Biochemist: The target is a flavin-nucleotide-binding protein from Bacillota, and the site mixes greasy side chains with charged ones across helices and loops. How does a binder cover the nonpolar surface without stripping water from polar groups and leaving them unpaired?

The target sequence is: MLPDKVRKLFQEHLWYIATYGDEPNVVPVGFKCVCDDGRLAIGAVLLETTLENIKANGKIAVSCANPLTGEAYQIKGTAKIVTEGEAYEHYQKLTEDTFKGTMSLKCAVIITPEKLINCSPNEHNKEDISL

The starting minibinder, 91 residues long, is: QPPYTEEEAISKSKEIIKKYDDGKYSFLKSLGTNELKDNNGDPIIILTAIVKSKDGKYAQAKVFFFQDGGFNVKTEQYEATQSILKQLLNQ

A model of the two together, with the target as the first chain:
């Protein structure tokens, strides 16, 4: 389980997600949540290269920071693309509601955290926190 | 018929926010507009703004403008963003 302060940070701030194929790819995501079971979820409306990279190797990193305090973490883990289930249905409804049905959800992505890395500019920088 | 200029988006957003959620919010400052393309290639224009809630706290509002002339409003209010929004308002 992610520490409570990390969960709060990730709930309240934008995520930048990193994947790779032939080259690195980094994009922001706003349709995102920290799930009760400790996994992360995102809704993919506009993502393309990110989804291709996940299909190819399943690896992902998520960065989140408070821009005023500098508190920051990186979560590394395994990503799974889903087109059914609770996360998918949630983001499908959110997409329909937000855009009045003019846009469609491609999928949801479920992320299983495997490593938590402190990226804050303090004495704990680069500390690995076992999950 | 979405607004195609930031000035028009601001003007329409002020009117929309004034009536939204029984007047809970007051428009303070535009943070700018962005454009998406929908499934048919038509524009969705999104204005992001700082608003003030009747409870005295700051929130971020997004006003979505659609091709058919419709709109939607989404608001977010977090304790963690109060200082950020206040700082942006004073710039």
């Amino acid at each position: 389980m992610l520490p409570d302060k990390v969960r709060k940070l990730f709930q309240e701030h934008l995520w930048y997600i990193a994947t790779y194929g032939d080259e690195p790819n980094v994009v922001p995501v706003g349709f995102k949540c920290v799930c009760d079971d400790g996994r992360l979820a995102i809704g993919a409306v506009l993502l393309e290269t990110t989804l291709e990279n996940i299909k190819a190797n399943g690896k992902i990193a998520v960065s989140c920071a408070n821009p005023l305090t500098g508190e920051a973490y990186q979560i590394k883990g395994t990503a799974k693309i889903v087109t059914e289930g609770e996360a998918y249905e949630h983001y499908q409804k959110l997409t329909e509601d937000t855009f009045k049905g003019t846009m469609s959800l491609k999928c949801a992505v479920i992320i299983t955290p495997e490593k938590l890395i402190n990226c804050s500019p303090n004495e704990h920088n680069k500390e690995d926190i076992s999950l | 018929q979405p607004p195609y200029t930031e000035e028009e988006a601001i003007s329409k957003s002020k009117e929309i926010i004034k009536k939204y959620d029984d007047g809970k919010y007051s428009f303070l400052k535009s943070l700018g507009t962005n454009e998406l393309k929908d499934n048919n290639g038509d524009p969705i224009i999104i204005l992001t703004a700082i608003v003030k809630s009747k409870d005295g706290k700051y929130a971020q509002a997004k006003v979505f403008f659609f091709q058919d002339g419709g709109f939607n409003v989404k608001t977010e209010q977090y304790e963690a963003t109060q200082s950020i929004l206040k700082q942006l308002l004073n710039q």

Structural biologist: The structures and binding effects I describe are a model's plausible estimates, and none is measured. Each variant is compared with the parent, the best design so far. Residues are the binder's unless we call them the target's.

Biochemist: L36, on the first strand, rests on target F99, while F66, on the third, meets target F99 and K100. True or false: L36V with F66Y would raise affinity.

Structural biologist: False; predicted affinity falls steeply, and no reliable complex emerges. Valine shortens the reach and tyrosine adds a hydroxyl, so either could disturb the packing around target F99.

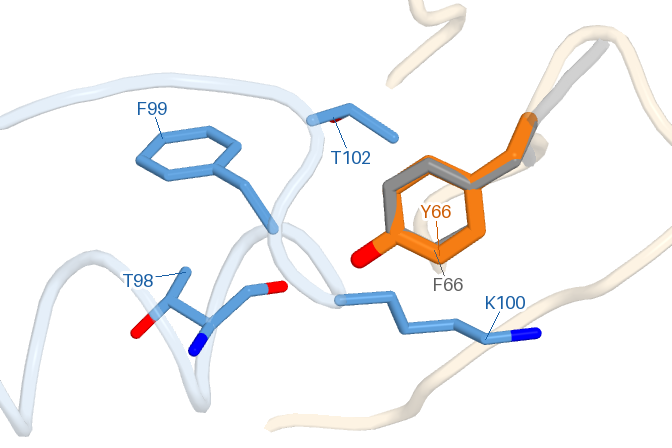
F66Y laid onto the parent's pose near target F99 and K100, with the old side chain gray, the new one orange and target residues blue. Here and below, any dashes link polar atoms that lie close in one sampled model; the discussion ignores those that don't recur across predictions.

Biochemist: I44, on the second strand, lies against target M103. Could I44Y strengthen binding?

Structural biologist: No, it is predicted to weaken binding severely. The binder cannot be placed with confidence, so I can only infer that the ring is too bulky for the space isoleucine fills.

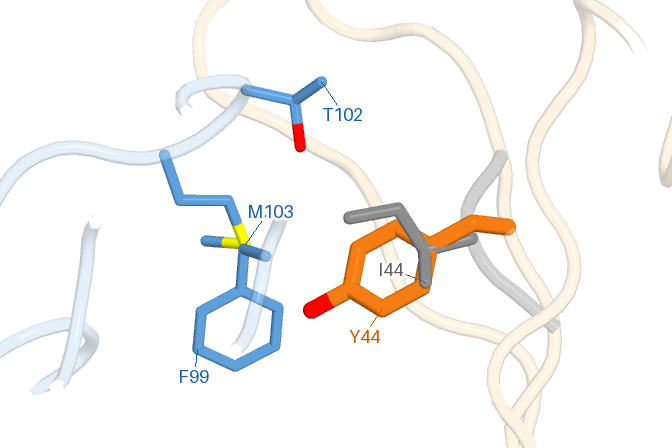
I44Y overlaid on the parent's pose, with target F99, T102 and M103.

Biochemist: Might F66S, replacing the ring that touches target F99 and K100, bind more poorly?

Structural biologist: Yes, much poorer binding is expected, with no convincing bound arrangement. Small, polar serine probably cannot replace the broad nonpolar face of phenylalanine.

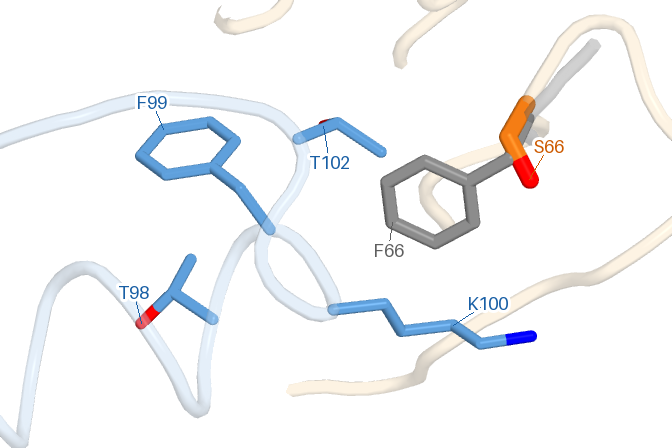
F66S superimposed on the parent's pose beside target F99 and K100.

Biochemist: F71, on the fourth strand, grazes target K100, and I84, on the second helix, sits against target P67 and L68. Is F71Y with I84Y favourable or unfavourable?

Structural biologist: Favourable in the prediction, and this becomes the parent. Y71 still only grazes target K100, Y84 leans on target L68, and A80 loses its contact with target E12. These contacts don't explain the gain, and neither edit can take the credit alone.

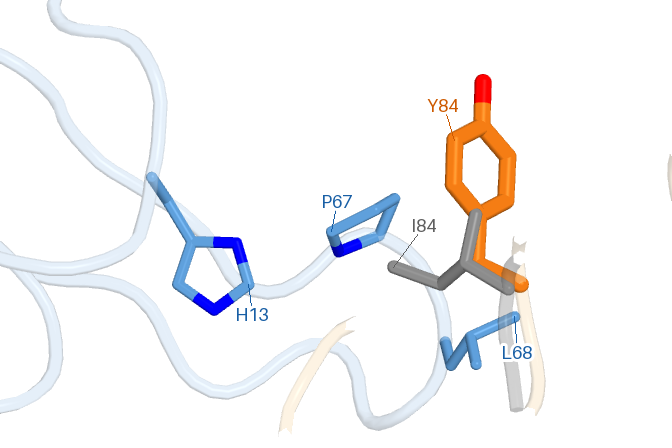
I84Y with target H13, P67 and L68.

Biochemist: On the first strand, K37 brushes target M103 and D38 rests on target T102. How should K37I with D38Q compare with the parent?

Structural biologist: Binding is expected to be impaired. I37 makes no lasting contact, and Q38 moves to target M103. Although A80 regains target E12, N39 loses its packing and hydrogen bonds with target T102, suggesting that the pair unsettles the adjoining binder loop.

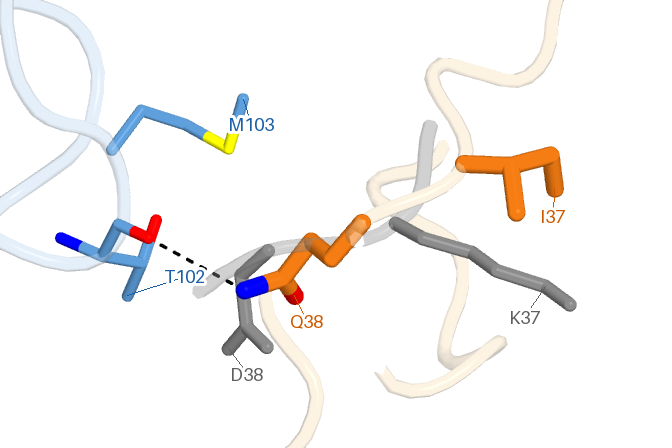
K37I and D38Q near target T102 and M103.

Biochemist: Back to I44 and its contact with target M103. Is it true that I44T would increase affinity?

Structural biologist: No, computed affinity drops sharply, leaving no dependable pose. Threonine keeps the branching but is smaller and more polar. Since tyrosine also fares badly, this position seems to need both the size and the greasiness of isoleucine.

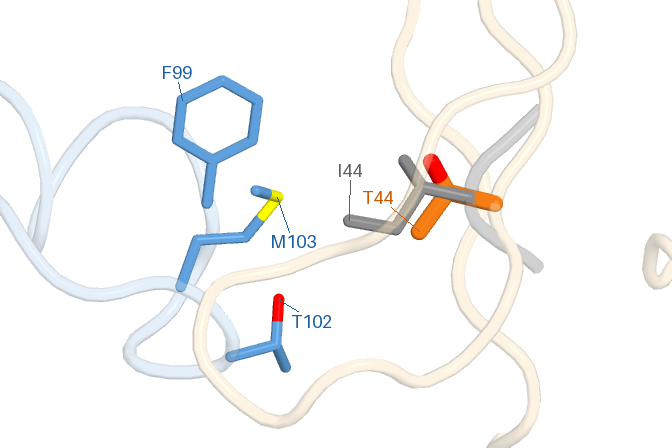
I44T laid onto the parent's pose, with target F99, T102 and M103.

Biochemist: G70, on the fourth strand, has no persistent partner on the target. Could G70D tighten binding?

Structural biologist: Yes, it is predicted to, and the edit is carried forward. D70 forms a salt bridge with target K100, so the benefit plausibly comes from offering that lysine an opposite charge.

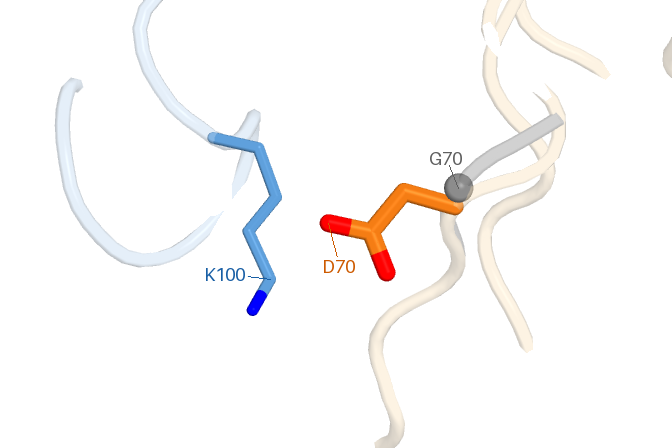
G70D beside target K100.

Biochemist: A80, on the second helix, only skims target E12 and H13. Might A80S weaken binding?

Structural biologist: No; it is expected to bind better, and it joins the parent. S80 hydrogen-bonds to both target residues. A hydroxyl adds little bulk and can donate and accept hydrogen bonds, which seems to suit this polar patch.

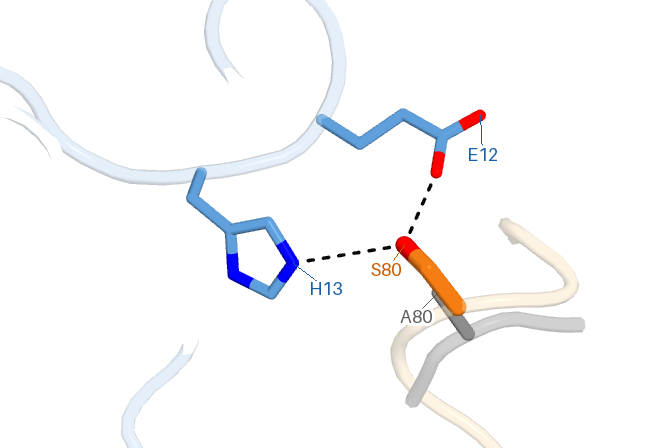
A80S with target E12 and H13.

Biochemist: Loop residue N39 nestles against target T102 and M103, hydrogen-bonding to the target's T102 backbone and S104. F66 covers target F99 and K100. Does N39I with F66Y help or hurt?

Structural biologist: It is predicted to hurt badly, and the binder's placement becomes uncertain. Isoleucine cannot make asparagine's side-chain hydrogen bonds. However, F66Y also appeared in an earlier steep loss, so either edit could be responsible.

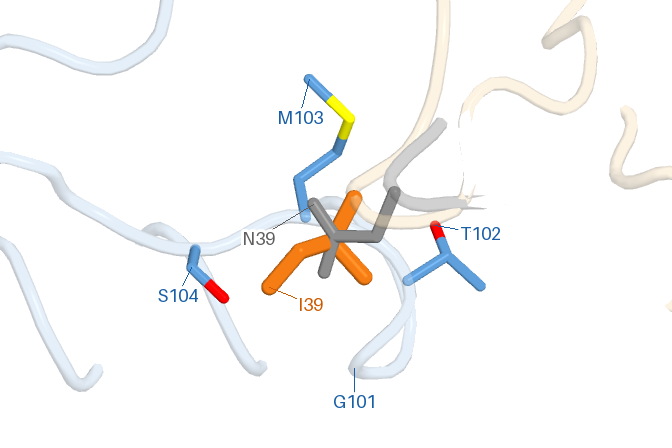
N39I overlaid on the parent's pose, with target G101, T102, M103 and S104.

Biochemist: L36 touches target F99, and in the current parent D70 only brushes target K100. What is expected of L36P with D70A?

Structural biologist: Modelled binding is far weaker. The binder shifts, P36 just reaches target M103, and A70 has no stable contact. Proline lacks a backbone amide hydrogen and may distort the strand, while alanine removes a charge that seemed useful.

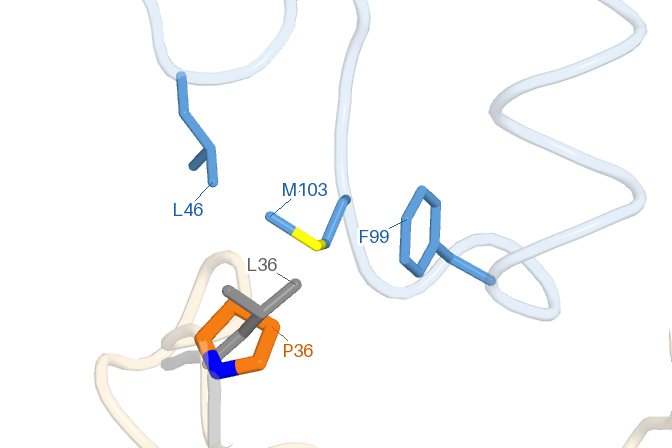
L36P with target L46, F99 and M103.

Biochemist: On the second helix, S83 lightly touches target L68, and Y84 now rests on target P67. True or false: S83E with Y84I would boost affinity.

Structural biologist: True, modelled affinity rises, and both edits are kept. E83 lies against target L68, and the restored I84 covers target P67 and L68. Together they may fit this nonpolar loop more closely, with glutamate contributing its methylene groups.

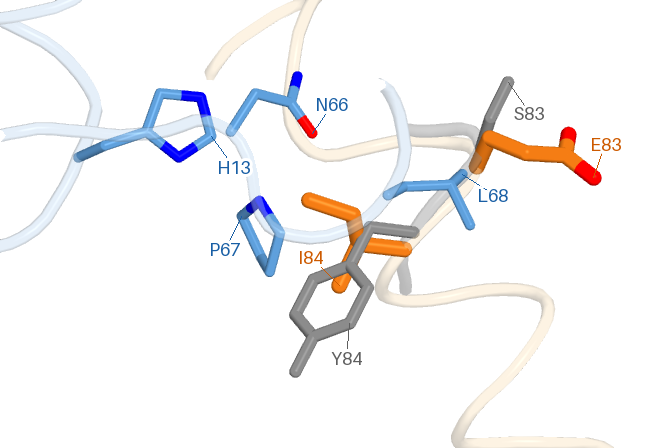
S83E and Y84I near target H13, N66, P67 and L68.

Biochemist: Y78, in a loop, leans on target E12. Could Y78K improve binding?

Structural biologist: No, it is predicted to reduce binding. K78 still touches target E12 and hydrogen-bonds to the backbone of target Q11 and E12, while D70 regains its salt bridge and S80 presses against target E12. But K78 sits near the positive target K32, and S80 loses its bond to target H13. Those costs may outweigh the gains.

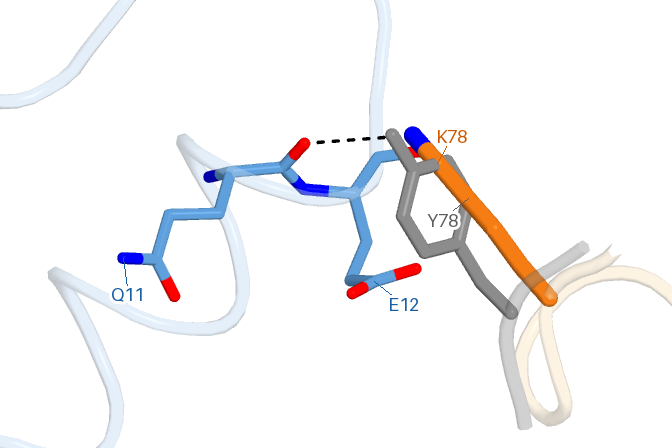
Y78K beside target Q11 and E12.

Biochemist: Suppose Y78K, at the target E12 contact, comes with I84Y, where isoleucine covers target P67 and L68. Might that variant bind less well?

Structural biologist: Yes, poorer binding is expected. K78 bonds to the backbone of target Q11 but again approaches target K32, and S80 again loses target H13. Y84 keeps only target L68. Y78K alone also ranks lower, so the tyrosine's share is unclear.

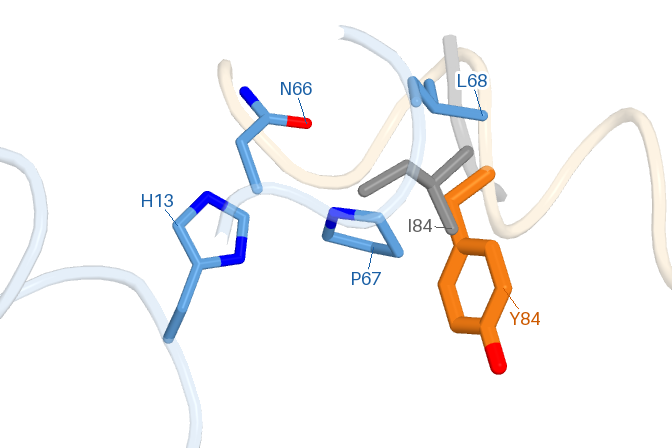
I84Y among target H13, N66, P67 and L68.

Biochemist: D38 sits against target T102. Would you call D38E favourable or unfavourable?

Structural biologist: Unfavourable, by the prediction. E38 keeps both the charge and the contact with target T102, so the contacts offer no clear explanation.

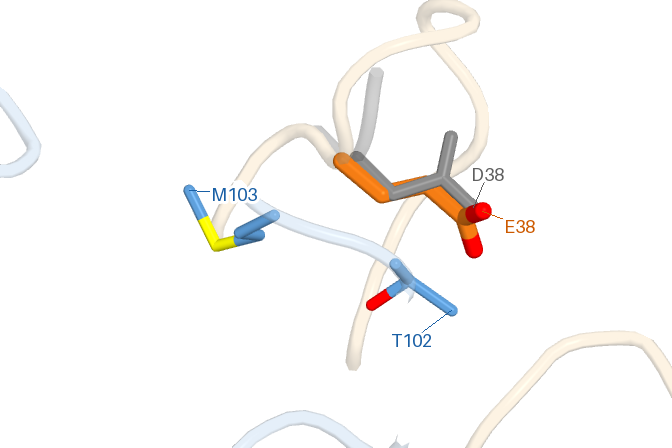
D38E with target T102 and M103.

Biochemist: D70 skims target K100, and S80 hydrogen-bonds to target E12 and H13. Where should D70G with S80P stand against the parent?

Structural biologist: Far below it in predicted binding. G70 has no steady partner, and P80 only grazes target E12 and L68. The pair removes two side chains that each helped when introduced, and proline may also strain the helix.

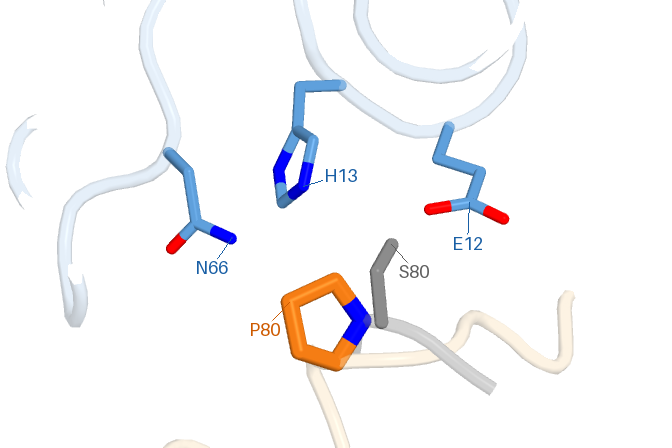
S80P near target E12, H13 and N66.

Biochemist: F64, on the third strand, lies across target T98 and F99. True or false: F64S would raise affinity.

Structural biologist: False; predicted affinity falls a long way. S64 makes no sustained contact, and N72 loses its hydrogen bond to the backbone of target D97. The ring probably both buries nonpolar surface and helps seat the neighbouring strand.

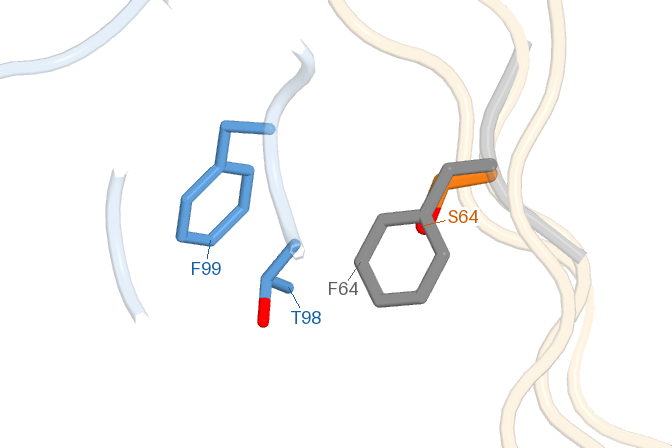
F64S with target T98 and F99.

Biochemist: L36 rests on target F99. Could its isomer do better, in L36I?

Structural biologist: No, computed binding stays about level, and the parent keeps leucine. I36 also meets target F99, suggesting that different branching is tolerated when size and nonpolar character are preserved.

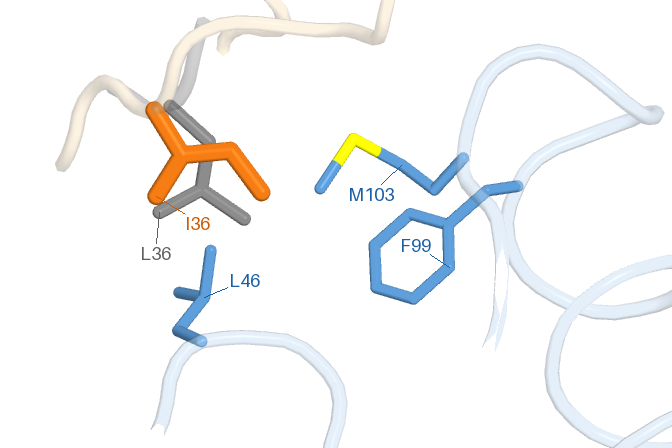
L36I beside target L46, F99 and M103.

Biochemist: K74, on the fourth strand, forms a salt bridge with target D97 and touches target T98, while Y78 meets target E12. Might K74F with Y78K bind more poorly?

Structural biologist: Yes, weaker binding is expected. F74 keeps target T98 but cannot form the salt bridge. K78 bonds to the backbone of target E12 and D70 pairs with target K100, yet S80 loses its bond to target H13. The missing bridge may matter, though Y78K alone could account for the decline.

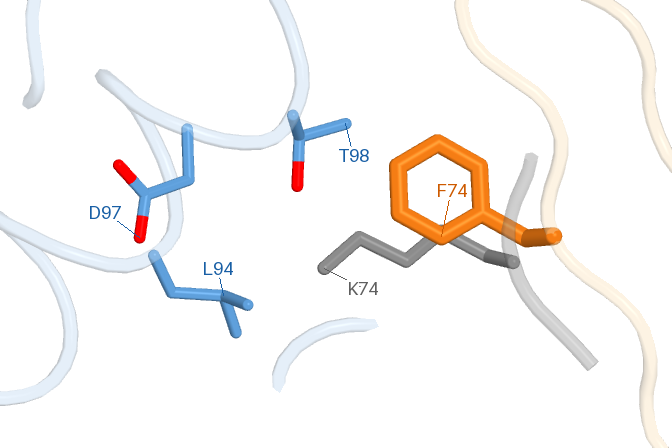
K74F with target L94, D97 and T98.

Biochemist: Which design comes out best overall?

Structural biologist: The one carrying G70D, F71Y, A80S and S83E, with isoleucine back at position 84. It is predicted to bind far better than the start, with a confidently modelled interface.

Its sequence is: QPPYTEEEAISKSKEIIKKYDDGKYSFLKSLGTNELKDNNGDPIIILTAIVKSKDGKYAQAKVFFFQDGDYNVKTEQYESTQEILKQLLNQ

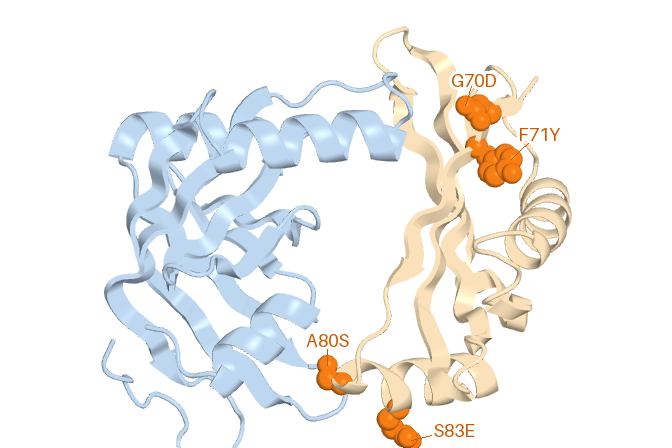
The whole final complex, with the target pale blue, the binder pale orange and side chains that differ from the start as orange spheres.

Biochemist: So what does this target want from a binder?

Structural biologist: The predictions favor a nonpolar strand face against target T98, F99 and M103, with phenylalanines at 64 and 66, isoleucine at 44, and leucine or isoleucine at 36. Around it, N39 and N72 hydrogen-bond to the target backbone, aspartate is preferred to glutamate at 38, K74 pairs with target D97, and D70 offers a negative charge near target K100, although that bridge comes and goes.

On the second helix, they favor a small hydroxyl at 80 for target E12 and H13, while E83, I84 and Q87 cover target L68. The separate contributions of Y71, E83 and I84 remain unresolved.

They argue against small polar replacements at 44, 64 or 66, a bulky ring at 44, and lysine in place of Y78 near target K32. Prolines at 36 or 80 and disturbance of the N39 loop also look best avoided, though that evidence comes only from paired edits.